Interviewer: The target is an RHS repeat protein from Selenomonas, possibly just one domain of it: MLLSYRYDELGRKISQTDITGRQVNNRFDKSNQLVDICNEFDQSIVSFARDADGAIQKITHANGMWQDIAYDADKNIVSLTVATPDKILAQNTYRYDGNGQRIEKNELTGHNTTL

The starting antibody Fv, numbered sequentially along each chain, is: VH: QVQLVQSGAEVKKPGSSVKVSCKASGGTFRNYAISWVRQAPGQGLEWMGWIRIIYDKTNYAQKFQGRVIITADESSNTAYMELNSLKSEDTAVYYCAKFLYERGYGGLLLRFYGLDIWGQGTMVTVSS VL: DIVLTQTPLSLPVSLGDQASISCRSSQSIVDTFGNTLFHWYLQKPGQSPKLLIYKVSNRFSGVPDRFSGSGSGTDFTLKISRVEAEDLGVYFCSQIGPGLRITFGAGTKLELK

The predicted pose of the binder on its target:
């Protein structure tokens, strides 16, 4: 299946159109980071919330799925949650040593992996 | 409640430009999409374009592409419409109006419908 | 672009009459969520337009229940069950297409006989 793409002067993909004519449009903040993906009616399909450093903190989907991501001061991921409106699908926490190596993963299901 | 208050009437000469302001009060301005719609005397409504405030993104009707500039200033909660190279046919009342919108899950998703709040209109007269 | 054709362009009535205004769209357009972005506005003399009906049949806040909207595909209708003096003015249909591009019908003037 062939897709049609449009790009801005910075080479960023700003839109995508499939063979049926359905269009997806990418929206960027003033720091040129992707913050929203919209349909042809400018209705949000996926939204990205970011911290002051630009790291993604939350992803929200039009179907109600969401993902939360937390970071430590060194920008390692320390928490990841994936959920639907009705239930949490995954909820993981991670720990790191002084060199940034992941040394522990804790899963919501009670399965802990020491690395 | 949400209100849109526009700048006052203007009399302009052909070939000049006009810039109409639209100040919003109430609500959360950065979430708005603002359309500009004009109405020539005795005529119907003509959509000119819109701006999505949060993205500083515009879309213009083809008839006005190249002559209209729509902007917004979040610090003053004000949208602007500038129409250049004025002609006598541009004599009209110019309205700003915001889209009715609704949030989806998590309050982050916006869906836009009709124009629920309109400014009072700004008469622009272009005469030689 | 979408073309909206309103009929009639002028609708003379007596107070208390039922009124019906038709609007035909050149395209059947449904958004990703299954909504038809078709709306009705009333512009009373000397006033800005006001939203009456959105998404075909939803009355906007403060709109009396004598107003009803219906339709699907390309054919839409606004009905007023008993016309009151405050209902006089020009009715515009409108449809929002891709790119949030707005089309208006030419208007129907509801006026006394």
């Amino acid at each position: 299946m062939l897709l049609s793409y449009r790009y801005d002067e910075l080479g960023r993909k700003i839109s995508q159109t499939d063979i049926t004519g359905r269009q997806v449009n990418n929206r960027f903040d003033k720091s040129n980071q992707l913050v929203d993906i919209c349909n042809e009616f400018d209705q949000s399909i996926v939204s990205f919330a970011r911290d002051a450093d630009g790291a993604i903190q939350k992803i929200t989907h039009a179907n109600g799925m969401w993902q939360d991501i937390a970071y430590d001061a060194d920008k390692n991921i320390v928490s990841l949650t994936v959920a639907t409106p009705d239930k949490i699908l995954a909820q993981n926490t991670y720990r790191y040593d002084g060199n940034g190596q992941r040394i522990e993963k804790n899963e919501l299901t009670g399965h802990n992996t020491t690395l | 409640q949400v209100q849109l208050v526009q700048s006052g009437a203007e009399v302009k000469k052909p070939g000049s430009s006009v810039k109409v302001s639209c100040k919003a009060s109430g609500g959360t301005f950065r979430n708005y999409a603002i359309s500009w719609v004009r109405q020539a005397p005795g005529q119907g409504l003509e959509w000119m374009g819109w701006i999505r405030i949060i993205y500083d993104k515009t879309n213009y009707a083809q008839k006005f592409q190249g002559r209209v500039i729509i902007t917004a200033d979040e610090s003053s909660n004000t949208a602007y419409m500038e129409l250049n190279s004025l002609k006598s046919e541009d004599t009209a009342v110019y309205y700003c109006a915001k889209f009715l919108y609704e949030r989806g899950y998590g309050g982050l998703l916006l869906r836009f419908y009709g124009l629920d709040i309109w400014g009072q209109g700004t008469m622009v007269t272009v005469s030689s | 672009d979408i073309v909206l054709t309103q009929t009639p362009l002028s609708l003379p009535v007596s107070l208390g009459d039922q009124a019906s205004i038709s609007c035909r769209s050149s395209q059947s357009i449904v958004d990703t969520f299954g909504n038809t972005l078709f709306h009705w506005y009333l512009q009373k003399p000397g006033q800005s337009p006001k939203l009456l009906i959105y998404k075909v049949s939803n009355r906007f806040s403060g709109v009396p229940d004598r107003f009803s909207g219906s339709g699907s595909g390309t054919d839409f209708t606004l009905k007023i069950s008993r016309v009151e003096a405050e209902d006089l003015g020009v009715y515009f249909c409108s449809q929002i297409g891709p790119g949030l591009r707005i089309t208006f019908g030419a208007g129907t003037k509801l006026e006394l006989k």

Designer: Every structure and outcome here comes from computation, not from measurement.

Interviewer: The first mutant takes light aspartate 31 to tryptophan and light proline 98 to alanine. What happens?

Designer: The starting design has no reliable pose, so neither residue has known contacts. The pair is predicted to impair binding, and the placement stays too uncertain to say why.

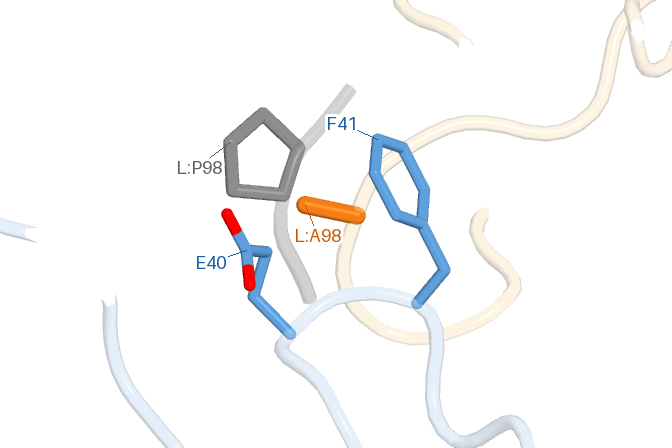
Light proline 98 to alanine near target Glu40 and Phe41, with the old side chain gray, the new one orange and the target blue. Here and below, any dashes link polar atoms that lie close in one sampled model; the text counts only contacts that most of the models share.

Interviewer: What about heavy tyrosine 105 to arginine, in CDR-H3?

Designer: Tyr105 has no dependable contacts either. Predicted binding is essentially unchanged, the pose remains unsettled, and the starting design stays the parent sequence.

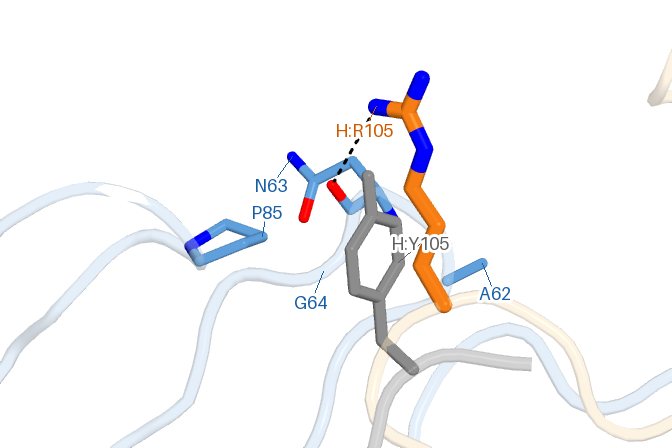
Heavy tyrosine 105 to arginine, with target Ala62, Asn63, Gly64 and Pro85.

Interviewer: And heavy arginine 52 to proline with heavy tyrosine 55 to histidine?

Designer: These CDR-H2 residues have no clear partners. The swaps are predicted to impair binding. Proline restricts a backbone, but no trustworthy pose shows whether that matters here.

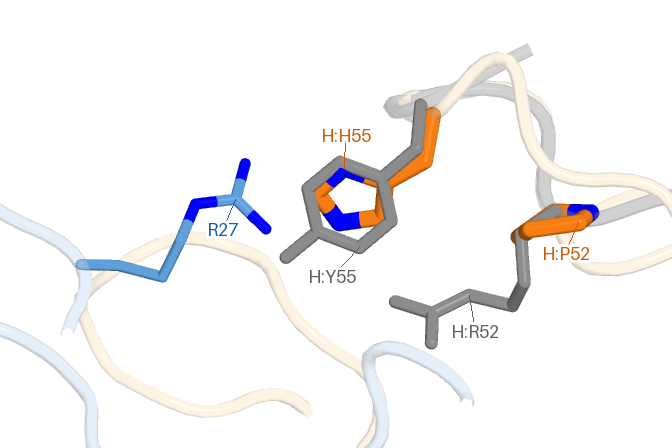
Heavy arginine 52 to proline and tyrosine 55 to histidine near target Arg27, with the old binder laid onto the new pose.

Interviewer: Suppose it is heavy arginine 52 to histidine, plus light leucine 100 to isoleucine?

Designer: Neither can be placed against the target beforehand. This mutant is also predicted to impair binding, with no contacts to explain it.

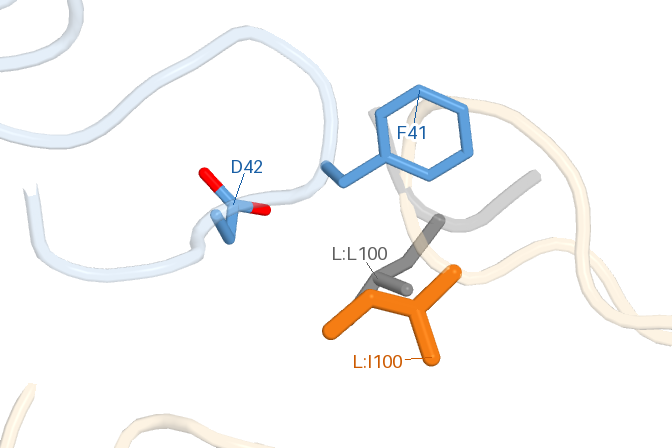
Light leucine 100 to isoleucine, with target Phe41 and Asp42.

Interviewer: How does heavy aspartate 56 to histidine fare?

Designer: Asp56's partners are unknown. The swap is predicted to impair binding. It removes a negative charge from CDR-H2, but the pose is still too doubtful to blame that.

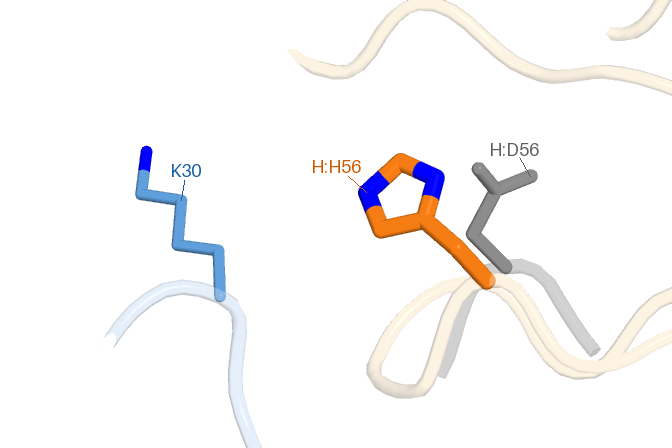
Heavy aspartate 56 to histidine, with target Lys30.

Interviewer: What does heavy phenylalanine 112 to leucine do?

Designer: This CDR-H3 residue has no established contact. The swap is predicted to improve binding and gives us a new parent sequence. A credible pose emerges, though Leu112 only grazes target Gln43, so its own contacts hardly explain the gain.

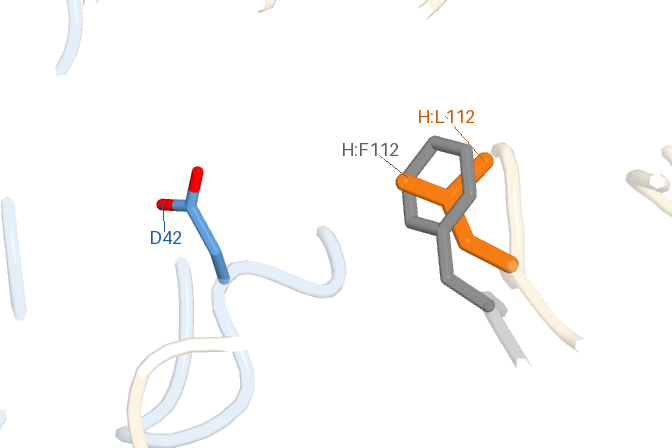
Heavy phenylalanine 112 to leucine, with target Asp42.

Interviewer: Now take heavy tyrosine 105 to arginine with heavy glycine 106 to phenylalanine.

Designer: Tyr105 rests on target Asn63, Gly64 and Pro85, while Gly106 brushes Lys58. Together the swaps are predicted to improve binding, and both are kept. Arg105 lies against target Thr60 and Trp66, and Phe106 against those two and Lys58. Heavy Leu109 gains a backbone hydrogen bond to target Ser47. The added ring plausibly covers exposed strand surface, though the swaps may cooperate.

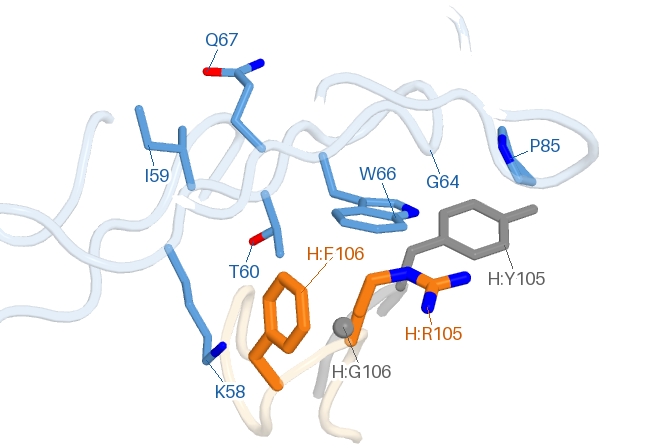
Heavy tyrosine 105 to arginine and glycine 106 to phenylalanine, with target residues including Lys58, Thr60 and Trp66.

Interviewer: What of heavy isoleucine 54 to serine with light glycine 97 to valine?

Designer: Ile54 skims target Phe28, Asp29 and Lys30, and Gly97 skims Phe41. The mutant is predicted to impair binding severely. Ser54 holds no steady contact, Val97 hardly reaches Phe41, and heavy Asp56 leaves target Lys30. CDR-H2 may be loosening, but either swap could be responsible.

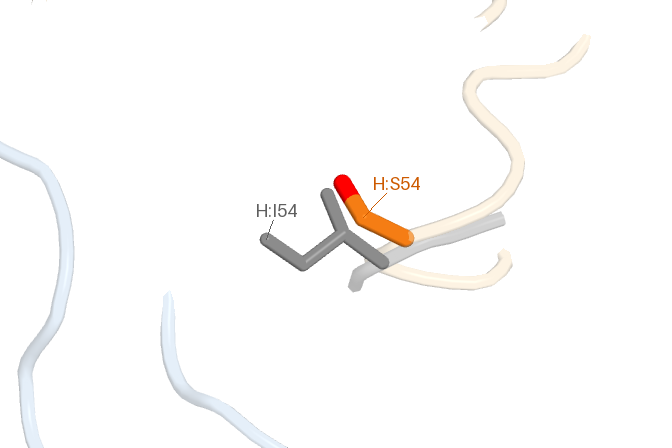
Heavy isoleucine 54 to serine, with no target residue close enough to draw.

Interviewer: And heavy phenylalanine 106 to asparagine?

Designer: The ring covers target Lys58, Thr60 and Trp66. Replacing it is predicted to impair binding greatly. Asn106 keeps only Lys58, and heavy Leu109 loses its bond to Ser47. This single swap suggests that a large nonpolar side chain here helps seat the whole loop.

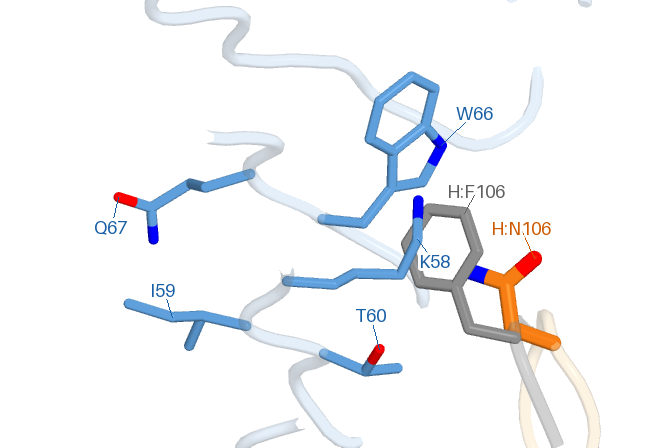
Heavy phenylalanine 106 to asparagine, with target residues including Lys58, Thr60 and Trp66.

Interviewer: How about heavy arginine 105 to glycine with light phenylalanine 33 to tyrosine?

Designer: Arg105 leans on target Thr60 and Trp66, and Phe33 on Ile45 and Ala62. These swaps are predicted to impair binding sharply. Gly105 makes only a backbone hydrogen bond to Thr60, and Tyr33 retains just Ala62. New CDR-H3 hydrogen bonds apparently cannot offset the lost packing, though I cannot separate the two swaps.

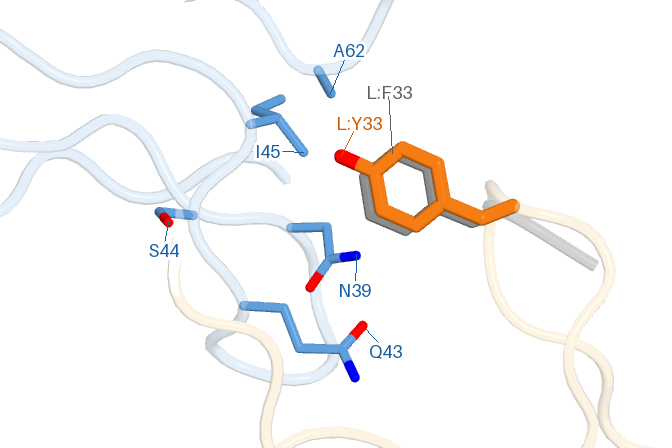
Light phenylalanine 33 to tyrosine, with target residues including Ile45 and Ala62.

Interviewer: What follows from heavy leucine 112 to phenylalanine with light glycine 97 to tryptophan?

Designer: Leu112's backbone now hydrogen-bonds to target Gln43, and Gly97, in CDR-L3, scarcely meets Phe41. The combination is predicted to improve binding and becomes the parent sequence. The restored Phe112 has no steady contact, while Trp97 settles against Phe41 and Gln43. Heavy Lys57 takes over the salt bridge to target Asp42 from heavy Arg52. The broad indole ring probably helps by covering this target loop, although it is never tried alone.

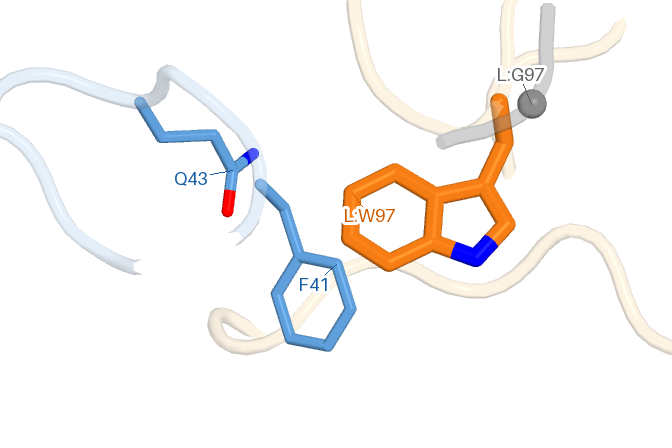
Light glycine 97 to tryptophan near target Phe41 and Gln43, with the old binder laid onto the new pose.

Interviewer: Then heavy leucine 109 to phenylalanine?

Designer: Leu109 nestles against target Ser44 through Ser47, Thr60 and His61, and its backbone bonds to Ser47. The swap is predicted to impair binding. Phe109 reaches Ala62 but gives up Val46, Thr60 and both contacts with Ser47. The ring seems too bulky to sit as leucine does.

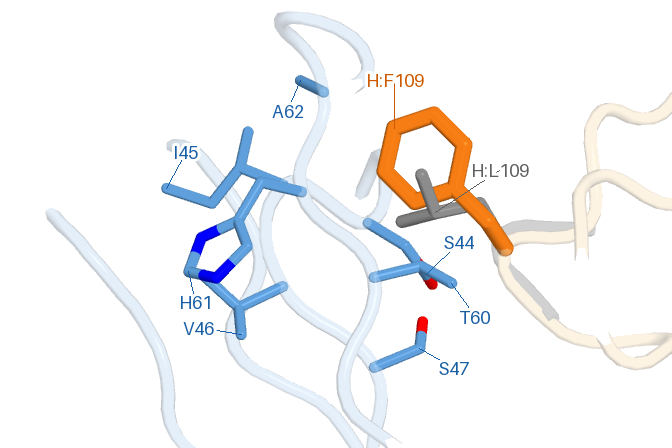
Heavy leucine 109 to phenylalanine, with target Ser44 through Ser47 and Thr60 through Ala62.

Interviewer: What about light phenylalanine 33 to leucine with light glycine 99 to threonine?

Designer: Phe33 now contacts target Gln43 and Ala62, and Gly99 lightly touches Phe41 and Asp42. The mutant is predicted to impair binding heavily. Leu33 loses steady contact. Thr99 presses on Phe41 and Asp42, while light Trp97 leaves Gln43 and the heavy Lys57 salt bridge breaks. Lost ring contact, crowding, or both could be the cause.

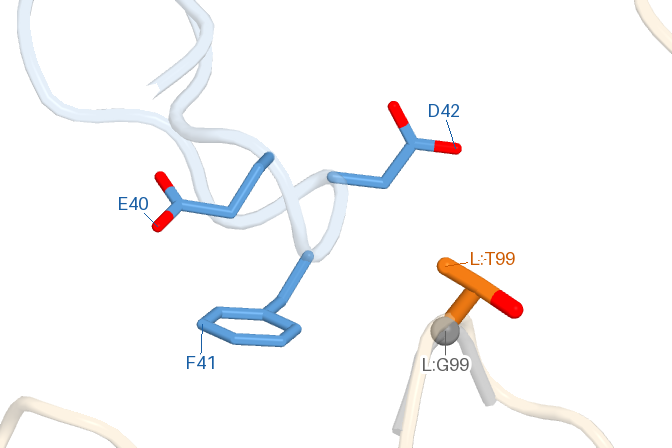
Light glycine 99 to threonine, with target Glu40, Phe41 and Asp42.

Interviewer: And heavy arginine 52 to methionine with light threonine 32 to serine?

Designer: Arg52 just reaches target Asp36. Thr32 hydrogen-bonds to Asn39 and Gln43 and sits against Phe41. The pair is predicted to impair binding badly. Met52 makes only glancing contacts, Ser32 keeps only the Asn39 bond, and heavy Arg30 loses its salt bridge to target Asp29. Threonine's methyl may matter, but so may arginine's charge.

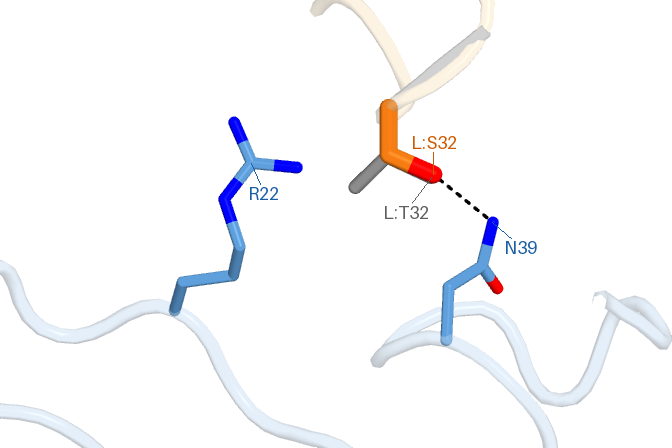
Light threonine 32 to serine near target Arg22 and Asn39, with the old binder laid onto the new pose.

Interviewer: How does heavy arginine 111 to tyrosine do?

Designer: Arg111 hydrogen-bonds to the backbone of target Ser44. The change is predicted to impair binding. Tyr111 merely brushes Gln43, and heavy Lys57 parts from Asp42. Arginine's long, flexible donor probably reaches where a stiff ring cannot.

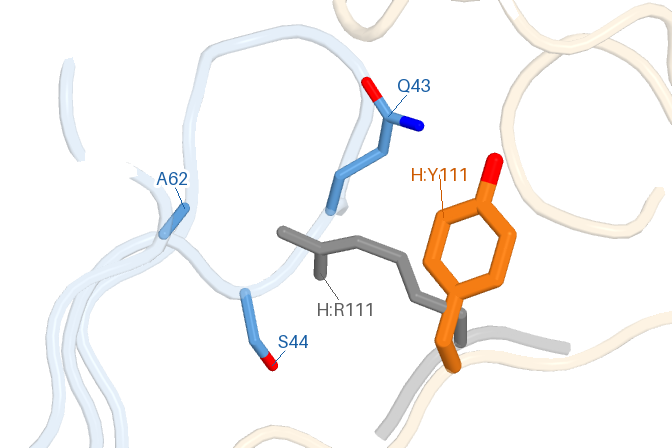
Heavy arginine 111 to tyrosine, with target Gln43, Ser44 and Ala62.

Interviewer: What happens with heavy leucine 108 to phenylalanine?

Designer: Leu108 spans target Ser47, Phe48, Ala49, Lys58 and Thr60. This swap is predicted to impair binding drastically. Phe108 shifts to Thr60, Gly64 and Trp66, while heavy Arg105 loses Thr60 and Trp66 and heavy Phe106 loses Lys58. The ring likely fits leucine's site poorly and displaces its neighbours.

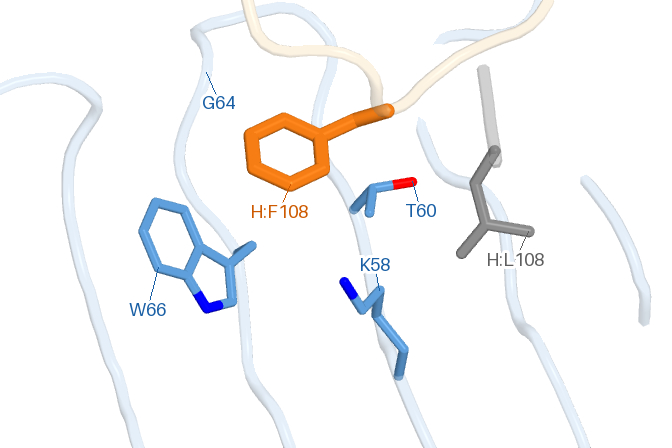
Heavy leucine 108 to phenylalanine near target Lys58, Thr60, Gly64 and Trp66, with the old binder laid onto the new pose.

Interviewer: And heavy arginine 30 to asparagine with heavy arginine 111 to isoleucine?

Designer: Arg30, in CDR-H1, pairs with target Asp29, and Arg111 bonds to the Ser44 backbone. The swaps are predicted to impair binding by a wide margin, and no reliable pose remains. Losing two polar anchors is a plausible cause, but their shares are unknown.

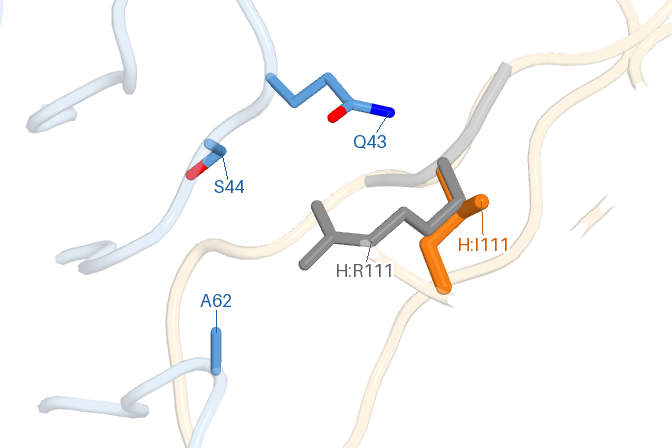
Heavy arginine 111 to isoleucine near target Gln43, Ser44 and Ala62, with the mutant laid onto the earlier design's pose.

Interviewer: Which design comes out best?

Designer: The parent sequence carrying heavy Arg105, heavy Phe106 and light Trp97, with heavy position 112 back at phenylalanine. It is predicted to bind far better than the start, with moderate confidence in the interface: VH: QVQLVQSGAEVKKPGSSVKVSCKASGGTFRNYAISWVRQAPGQGLEWMGWIRIIYDKTNYAQKFQGRVIITADESSNTAYMELNSLKSEDTAVYYCAKFLYERGRFGLLLRFYGLDIWGQGTMVTVSS VL: DIVLTQTPLSLPVSLGDQASISCRSSQSIVDTFGNTLFHWYLQKPGQSPKLLIYKVSNRFSGVPDRFSGSGSGTDFTLKISRVEAEDLGVYFCSQIWPGLRITFGAGTKLELK

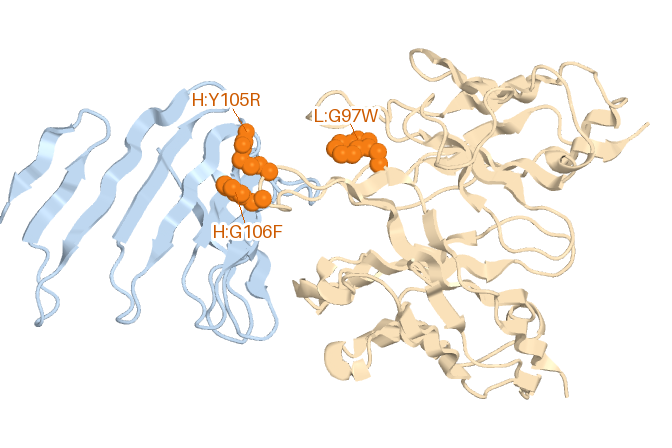
The final complex, with the target pale blue, the binder pale orange and side chains that differ from the start as orange spheres.

Interviewer: So what does this target want from a binder?

Designer: The predictions favor CDR-H3 packed against the target strands around Ser47, Lys58, Thr60 and Trp66. Single swaps support a large nonpolar ring at heavy 106, leucines at heavy 108 and 109, and arginine at heavy 111 for the Ser44 backbone.

Paired swaps point, less firmly, to arginine at heavy 105 and to light Trp97, Thr32 and Phe33 around target Phe41 and Gln43. In the modelled complex, heavy Arg30 and Lys57 supply positive charges for target Asp29 and Asp42, and heavy Ile54 and Tyr55 cover Val35.

The predictions argue against phenylalanine at heavy 108 or 109, a small polar residue at heavy 106, and giving up the hydrogen bond from heavy Arg111. Added bulk looks useful where glycine leaves target surface uncovered, as at heavy 106 and light 97, and costly where leucine already fits.